The target is a nicotinamide-nucleotide amidohydrolase family protein from Sphingobacterium sp.; the sequence shown may be a single domain of it. The binder is a minibinder of 90 residues. Every structure and every outcome described here is computed by a structure prediction model, and nothing has been measured in an assay.

Target sequence: MELNKEIIQSIGKLLDKKTVATAESVTAGLLQFMLSQILNASDNFRGGITAYTLDEKVNLLGIDEGEARKCDCVSSQIAEDMALQASHFFNTDFGIGVTGYATPVKESDFQLYAHFAISYKMQIIVSEKAELQPALIGSRAQQEYTEIIARTFEKMLEYKKDTL

Starting binder sequence: MKLTAEDLIEILKKFNPDGVKKLGEDKVEWRSNFADGFTLILEIKNGKVFIYPADPSLDFEGQRRMNFKFFLKLHRVARRKGALLVFIDN

Folding the sequences together gives this model.
């Protein structure tokens, strides 16, 4: 698996001294892996949690069970909660949350999509849906979600660099 | 599906019923009963809830971290009604 080194190092430079943490489901730790590639990553990346199932989202991340069951753990609200929980748990400036589908299933109406969110100072600043072509399944979907999130984070940091 | 001051009052009363005061059609004051004690102003405008402390010297980011459960529930209520929270830091 190959990650875009230029975007990763740009994220590190734009973060400067600010910190980030992740809460992942579908990406299975790939956001953590990506952020660990930043030069001097311990200055910025504080850690992450992969909560792959409903029980782990509830027990580890305090996600509301009723809300999670309504959407099969996949909605903008769940991703936003995960981003806030990550930032809270690791005490970071930024939190990134992601939940979605890497295989076509009945619950997704056989579509590949993920919701992801970015928080800053315990406030949601990005909340988006990433939709993939149906043929991009499994690890290819996971990599593509990771790349979309990385590009979105870098673009947001660049756009807001004077106000962060 | 539009967030109202009454929706905010309902959730704020669950945390401190004695601290809620409606200041106007789309404006609510809420005094916390948390250990540090603080007062928030919540203003509804254009699908957003602008939230700021009555005392501008408050470490509002610190309060959002310390009282995470409260602010997370407030976020959930607002988002169910299609509104975004906008925290105004000093």
């Amino acid at each position: 698996m190959e990650l875009n080194k230029e975007i990763i190092q740009s994220i590190g430079k734009l973060l400067d001294k600010k910190t980030v943490a992740t809460a992942e489901s579908v990406t299975a730790g790939l956001l953590q892996f990506m952020l660990s590639q930043i030069l001097n990553a311990s200055d910025n990346f504080r850690g992450g949690i992969t909560a792959y199932t409903l029980d782990e989202k509830v027990n580890l991340l305090g996600i509301d069970e009723g809300e999670a069951r309504k959407c099969d753990c996949v909605s903008s609200q769940i991703a936003e909660d995960m981003a806030l929980q990550a930032s809270h748990f690791f005490n970071t400036d930024f939190g990134i949350g992601v939940t979605g589908y890497a295989t076509p299933v009945k619950e997704s109406d056989f579509q590949l999509y993920a919701h992801f969110a970015i928080s800053y100072k315990m406030q949601i600043i990005v909340s988006e849906k990433a939709e993939l072509q149906p043929a991009l399944i499994g690890s290819r979907a996971q990599q593509e979600y990771t790349e979309i999130i990385a590009r979105t984070f870098e673009k947001m940091l660049e756009y807001k660099k004077d106000t962060l | 599906m539009k967030l109202t001051a009454e929706d905010l009052i309902e959730i704020l009363k669950k945390f401190n019923p004695d601290g809620v005061k409606k200041l106007g059609e789309d404006k609510v004051e809420w005094r916390s009963n948390f250990a540090d004690g603080f007062t928030l102003i919540l203003e509804i405008k254009n699908g957003k809830v602008f939230i700021y402390p009555a005392d501008p010297s408050l470490d509002f980011e610190g309060q959002r971290r310390m009282n995470f459960k409260f602010f997370l529930k407030l976020h959930r209520v607002a988002r169910r009604k299609g509104a975004l929270l906008v925290f105004i830091d000093n």

The site on the target is a mostly helical surface with a loop and strand edge beside it. The helical part offers Glu67, Ser76, Gln77, Glu80, Asp81, Leu84, Gln85, Ser87 and His88. Loops add Gly62, Asp64, Asn91, Thr92, Asp93, Lys121 and Met122, and a strand adds Gln123 and Ile124. The surface is rich in acids, with one lysine and a few greasy side chains, chiefly Leu84, Met122 and Ile124, set among them.

The starting binder meets this surface mainly with two helices. On helix 2, Arg64 hydrogen-bonds to the backbone of target Lys121, while Arg65 reaches target Asn91 and the backbone of Thr92 and lies against Met122. Glu61 rests on Lys121 but also sits near Asp93, a like charge. On helix 3, Phe68 covers target Leu84, Gln85, His88 and Met122, and His75 hydrogen-bonds to Glu80 while touching Leu84 and Ile124. Three arginines on the same helix pair with acids: Arg76 with Asp81, Arg79 with Glu80, and Arg80 with Glu67. From strand 5, Phe87 lies against target Gln123.

The first variant is L85N, on strand 5 of the binder. Upon L85N, the complex with the target is predicted to form far less readily, so the starting design stays the best design so far. Leu85 makes only a marginal contact with target Gln123, and with Asn85 the model settles on no reliable placement of the binder. The loss of so slight a contact doesn't explain so large a drop, and the interface gives no further clue.

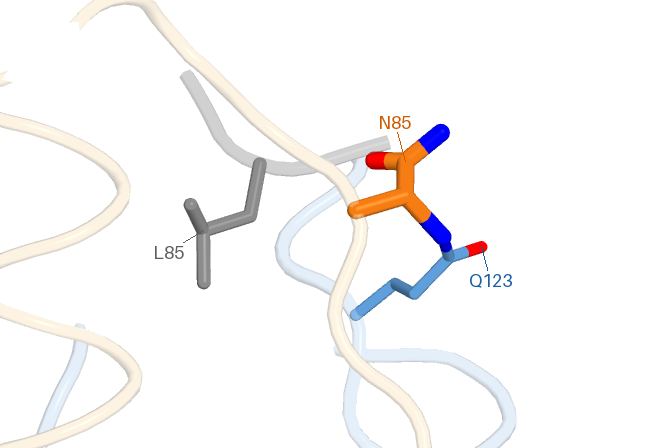
Close-up of L85N, with the old side chain in gray, the new one in orange and the target's Gln123 in blue. Here and below, any dashes link polar atoms that lie close in one sampled model; the text goes by what most predictions agree on, which may be fewer bonds.

The next variant is I11F, on helix 1. Versus the best design so far, the I11F variant is probably the stronger binder, and it is carried forward. Neither Ile11 nor Phe11 has a steady contact with the target, so the replacement doesn't act through a direct touch. The one change seen at the interface is elsewhere: binder Leu72, on helix 3, now rests against target Leu84. That is a sensible pairing of two greasy side chains, but the contacts don't show how position 11 would bring it about.

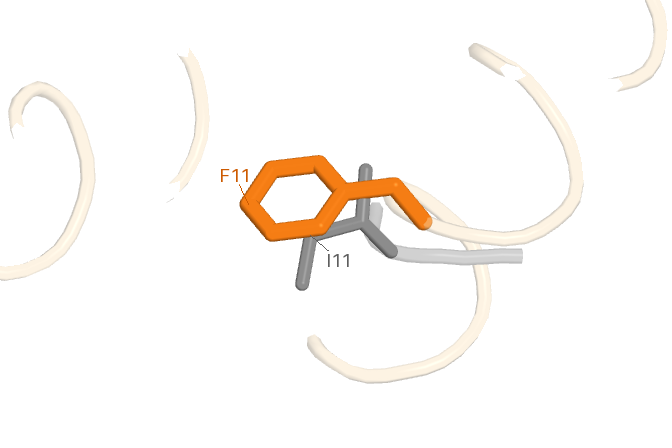
Close-up of I11F, where no target residue is close enough to be drawn.

R79E follows, on helix 3. Under R79E, binding to the target is predicted to be much worse, and the I11F design remains the best design so far. Arg79 forms a salt bridge with target Glu80. Glu79 puts a negative charge where that positive one was, and the model no longer finds a dependable pose. The likely reason is repulsion between two acids in place of an attraction.

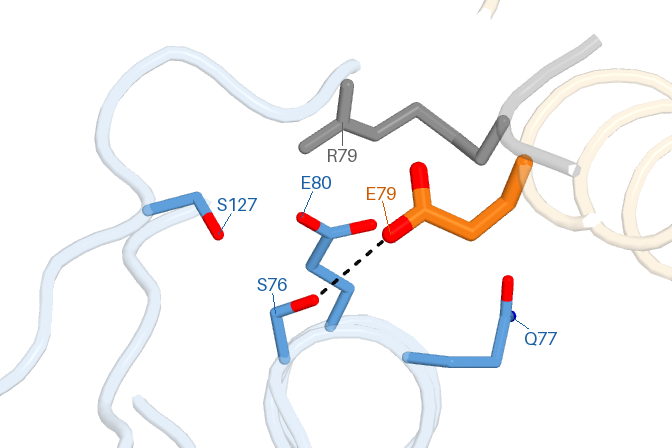
Close-up of R79E, with the target's Ser76, Gln77, Glu80 and Ser127.

H75F changes a neighbor on the same helix. Adding H75F to the binder should make binding much weaker, and the replacement is dropped. His75 does two jobs: it hydrogen-bonds to target Glu80 and lies against Leu84 and Ile124. Phe75 could in principle serve the greasy side of that role, but its side chain cannot hydrogen-bond to the acid, which may be why the binder loses its confident placement.

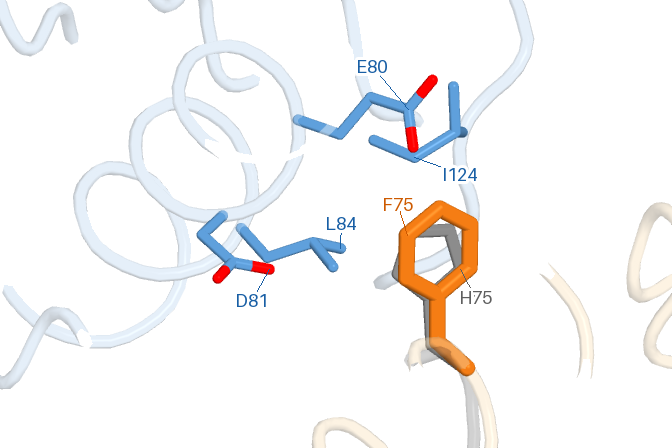
Close-up of H75F, with the variant laid onto the earlier design's pose and the target's Glu80, Asp81, Leu84 and Ile124 shown.

R64H moves to helix 2. Once the R64H variant is adopted, the binder is predicted to hold the target much more loosely, so Arg64 stays. Arg64 hydrogen-bonds to the backbone of target Lys121. His64 gives that up and lies against Met122 instead, while the neighboring Arg65 loses its own contact with Met122. Glu61 also moves out of range of Asp93, which removes a like-charge contact but evidently doesn't compensate. The shorter histidine probably cannot replace the arginine's reach.

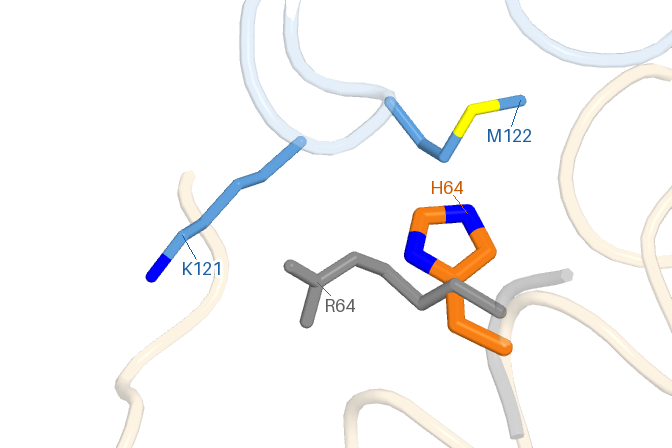
Close-up of R64H, with the target's Lys121 and Met122.

R79Y returns to helix 3. Upon R79Y, the complex is predicted to form far less readily, and the best design so far is unchanged. The salt bridge between Arg79 and target Glu80 is the contact at stake. Tyr79 is large and has a polar hydroxyl, but it carries no positive charge, and again no trustworthy pose emerges. The missing charge is the simplest explanation.

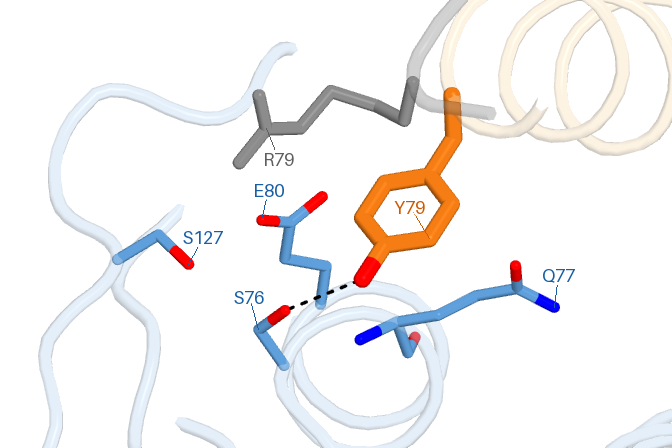
Close-up of R79Y, with the target's Ser76, Gln77, Glu80 and Ser127.

R79W puts the largest aromatic side chain at the same position. Versus the best design so far, the R79W variant is probably a far weaker binder, and it is not kept. Trp79, like Tyr79, cannot form the salt bridge that Arg79 makes with target Glu80, and the placement is lost once more. Acid, tyrosine and tryptophan share the lack of a positive charge, which fits the idea that this spot needs one.

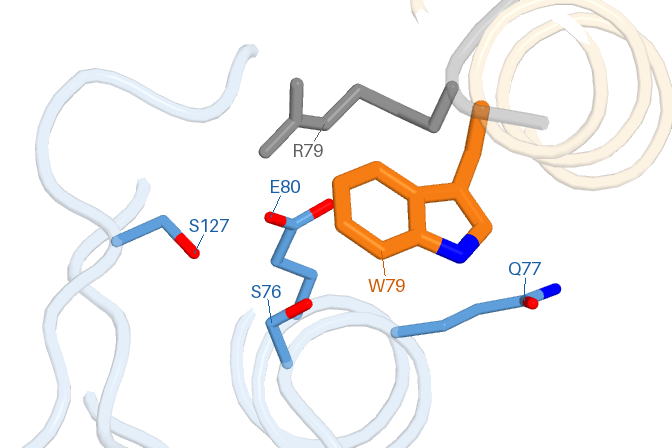
Close-up of R79W, with the target's Ser76, Gln77, Glu80 and Ser127.

F87L trims an aromatic on strand 5. Under F87L, binding to the target is predicted to be worse, so Phe87 is retained. Phe87 hydrogen-bonds to target Gln123 through its backbone and covers the same residue with its ring. Leu87 keeps the backbone bond but shifts its side chain onto Met122, where Arg65 no longer makes contact. Glu61 gains a salt bridge with Lys121, yet the prediction still falls. The smaller side chain's loss of cover over Gln123 may be the cost.

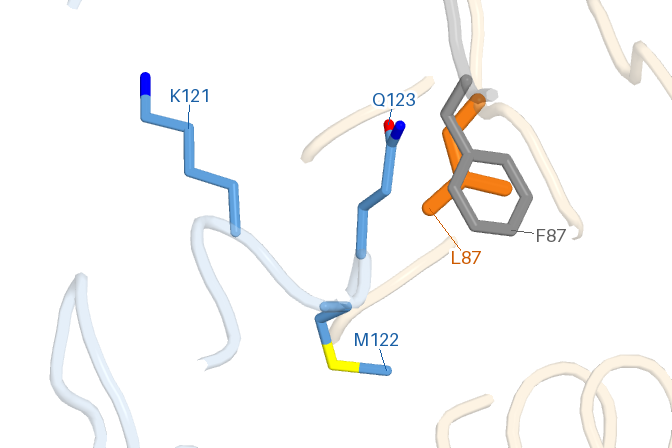
Close-up of F87L, with the target's Lys121, Met122 and Gln123.

P53V is made on strand 4, away from the interface. Adding P53V to the binder should make binding no different, to within a small margin, and the variant is not carried forward. Neither Pro53 nor Val53 has a steady contact with the target, and no other contact changes, which agrees with the flat result.

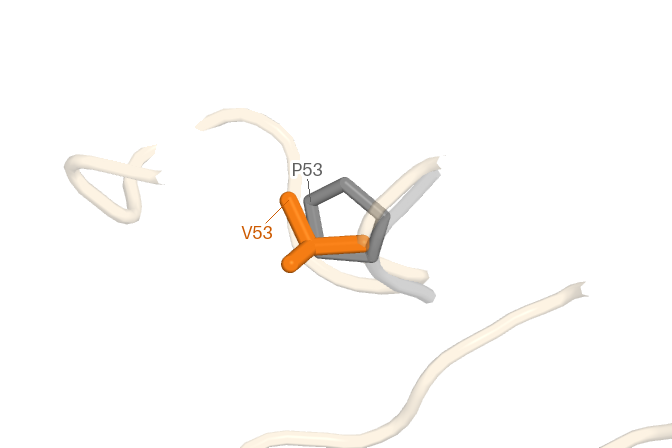
Close-up of P53V, where no target residue is close enough to be drawn.

R64W tests helix 2 again. Once the R64W variant is adopted, the binder is predicted to hold the target more loosely, and Arg64 stays in place. Trp64 spreads over target Lys121 and Met122 but loses the hydrogen bond to the backbone of Lys121. Around it, Glu61 gains a salt bridge with Lys121 and Phe87 reaches Met122, while Arg65 leaves Met122. More contact surface doesn't rescue the variant, so, as with His64, the lost hydrogen bond is a plausible cause.

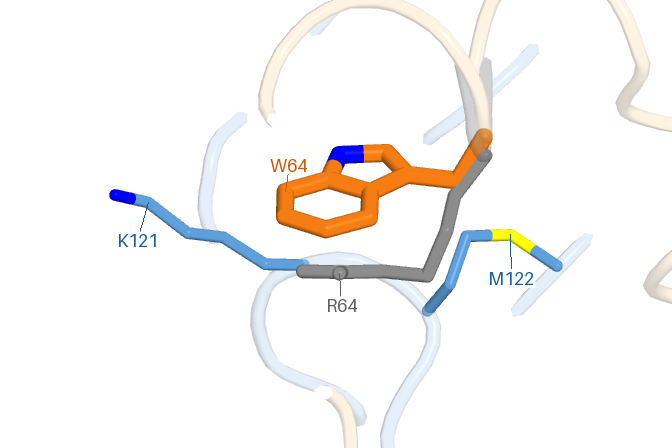
Close-up of R64W, with the target's Lys121 and Met122.

L84R changes the binder's own Leu84, on strand 5, not the target residue of the same number. Upon L84R, the complex is predicted to form more readily, and the replacement joins I11F in the best design so far. Leu84 only grazes target Ile124, and Arg84 has no steady contact at all. The contacts therefore don't explain the gain. What they do show is that little is given up when this leucine goes.

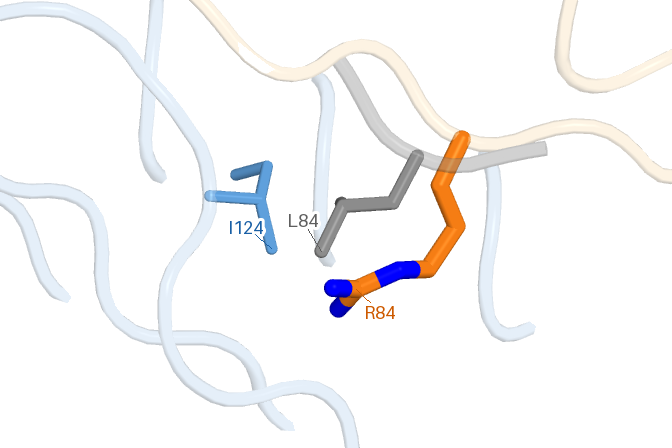
Close-up of L84R, with the target's Ile124.

R65F/F87M makes two replacements, on helix 2 and strand 5. Versus the best design so far, the R65F/F87M variant is probably a far weaker binder, and neither change is kept. Arg65 hydrogen-bonds to target Asn91 and to the backbone of Thr92, and lies against Met122; Phe65 only rests on Asn91. Met87 keeps the backbone hydrogen bond to Gln123 but loses the ring's contact with it. A new salt bridge from Glu61 to Lys121 doesn't offset this. Lost polar contacts and lost aromatic cover may both contribute, and the pair cannot be separated.

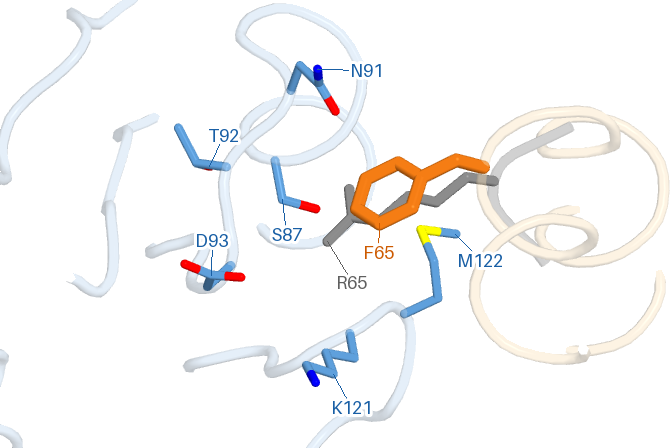
Close-up of R65F, with the target's Ser87, Asn91, Thr92, Asp93, Lys121 and Met122.

P53L/R76Q pairs a change on strand 4 with one on helix 3. Under P53L/R76Q, binding to the target is predicted to be better, and both replacements are carried forward with I11F and L84R. Position 53 still has no steady target contact. Arg76 has a salt bridge with target Asp81 and a hydrogen bond to the backbone of Gly62; Gln76 keeps only a hydrogen bond to Asp81 and lies against it. Arg80 loses its salt bridge with Glu67, while Leu72 now also touches Gln85. On paper more charge pairing is lost than gained, so the contacts don't account for the improvement, nor do they say which replacement matters.

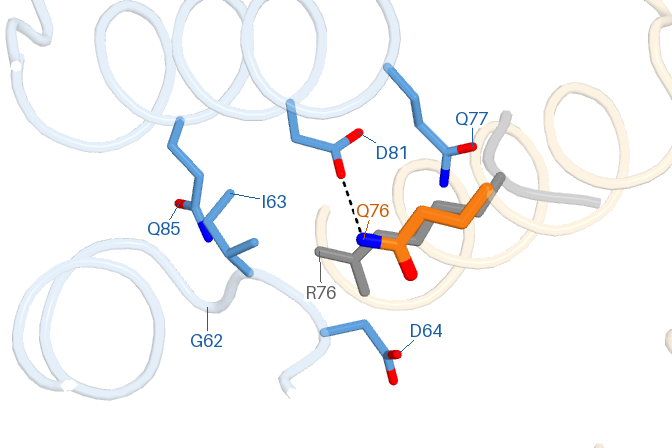
Close-up of R76Q, with the target's Gly62, Ile63, Asp64, Gln77, Asp81 and Gln85.

R65L/F68Q alters helix 2 and helix 3 together. Adding R65L/F68Q to the binder should make binding much weaker, and both are rejected. Leu65 rests on target Lys121 and loses Arg65's hydrogen bonds to Asn91 and Thr92. Gln68 gains hydrogen bonds to His88 and Asn91 but no longer covers Leu84 or Gln85. Leu72 shifts from Asp81 toward His88 and Met122, His75 drops its hydrogen bond to Glu80, and Glu61 trades its closeness to Asp93 for a salt bridge with Lys121. The swap places a greasy side chain where polar bonds were and a polar one over a greasy patch, a likely mismatch, though the two effects cannot be told apart.

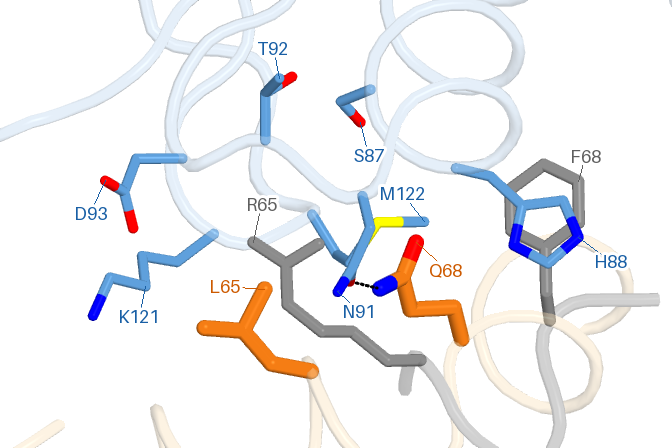
Close-up of R65L and F68Q, with the target's Ser87, His88, Asn91, Thr92, Asp93, Lys121 and Met122.

L72Y enlarges a side chain on helix 3. Once the L72Y variant is adopted, the binder is predicted to hold the target more loosely, and Leu72 stays. Tyr72 touches the same target residues as Leu72: Asp81, Leu84 and Gln85. The differences lie around it. Arg65 loses the backbone of Thr92 and Met122, and His75 exchanges Glu80 for Asp81, while Glu61 gains a salt bridge with Lys121 and Leu85 a backbone hydrogen bond to Gln123. The bulkier ring may disturb its neighbors.

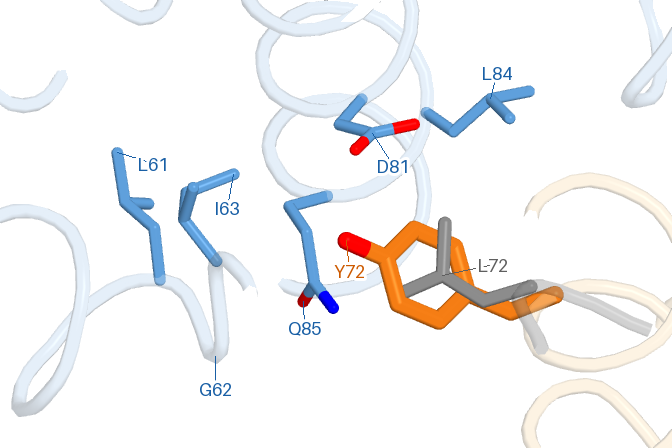
Close-up of L72Y, with the target's Leu61, Gly62, Ile63, Asp81, Leu84 and Gln85.

The overall best is therefore the design carrying I11F, L84R, P53L and R76Q. It is predicted to bind far better than the starting design, and its modelled interface is confident.

Final binder sequence: MKLTAEDLIEFLKKFNPDGVKKLGEDKVEWRSNFADGFTLILEIKNGKVFIYLADPSLDFEGQRRMNFKFFLKLHQVARRKGARLVFIDN

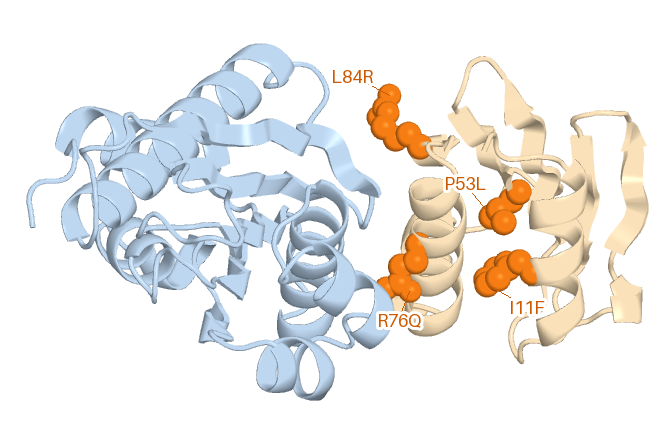
The whole final complex, with the target in pale blue, the binder in pale orange and the side chains that differ from the start as orange spheres.

What this target wants from a binder, as far as the predictions favor anything, is a polar and charged frame around a small greasy center. Position 79 has the clearest demand: a positive side chain facing target Glu80, since an acid and two uncharged aromatics all fail there. Position 75 favors histidine, which can both hydrogen-bond to Glu80 and touch Leu84; phenylalanine is not enough. Position 64 favors arginine, whose bond to the backbone of Lys121 neither histidine nor tryptophan replaces.

Arginine at 65 and phenylalanine at 68 also look worth keeping, the first for Asn91 and Thr92, the second for Leu84 and its surroundings, but both were changed only alongside other positions. At 87, the aromatic ring over Gln123 is favored over leucine, and probably over methionine. At 72, leucine suits the ground between Asp81, Leu84 and Gln85 better than tyrosine. Position 85 should stay leucine rather than asparagine, for reasons the contacts don't reveal.

The acids around Asp81 don't require an arginine at every nearby position, since glutamine at 76 is tolerated in a better design. Changes with little or no direct contact, such as those at 11 and 84, can still help. What the predictions advise against is removing the positive charge facing Glu80, giving up side-chain bonds to the loop backbone for bulk, or counting a new salt bridge between Glu61 and Lys121 as a sign of success: it appears in several variants that are predicted to bind worse.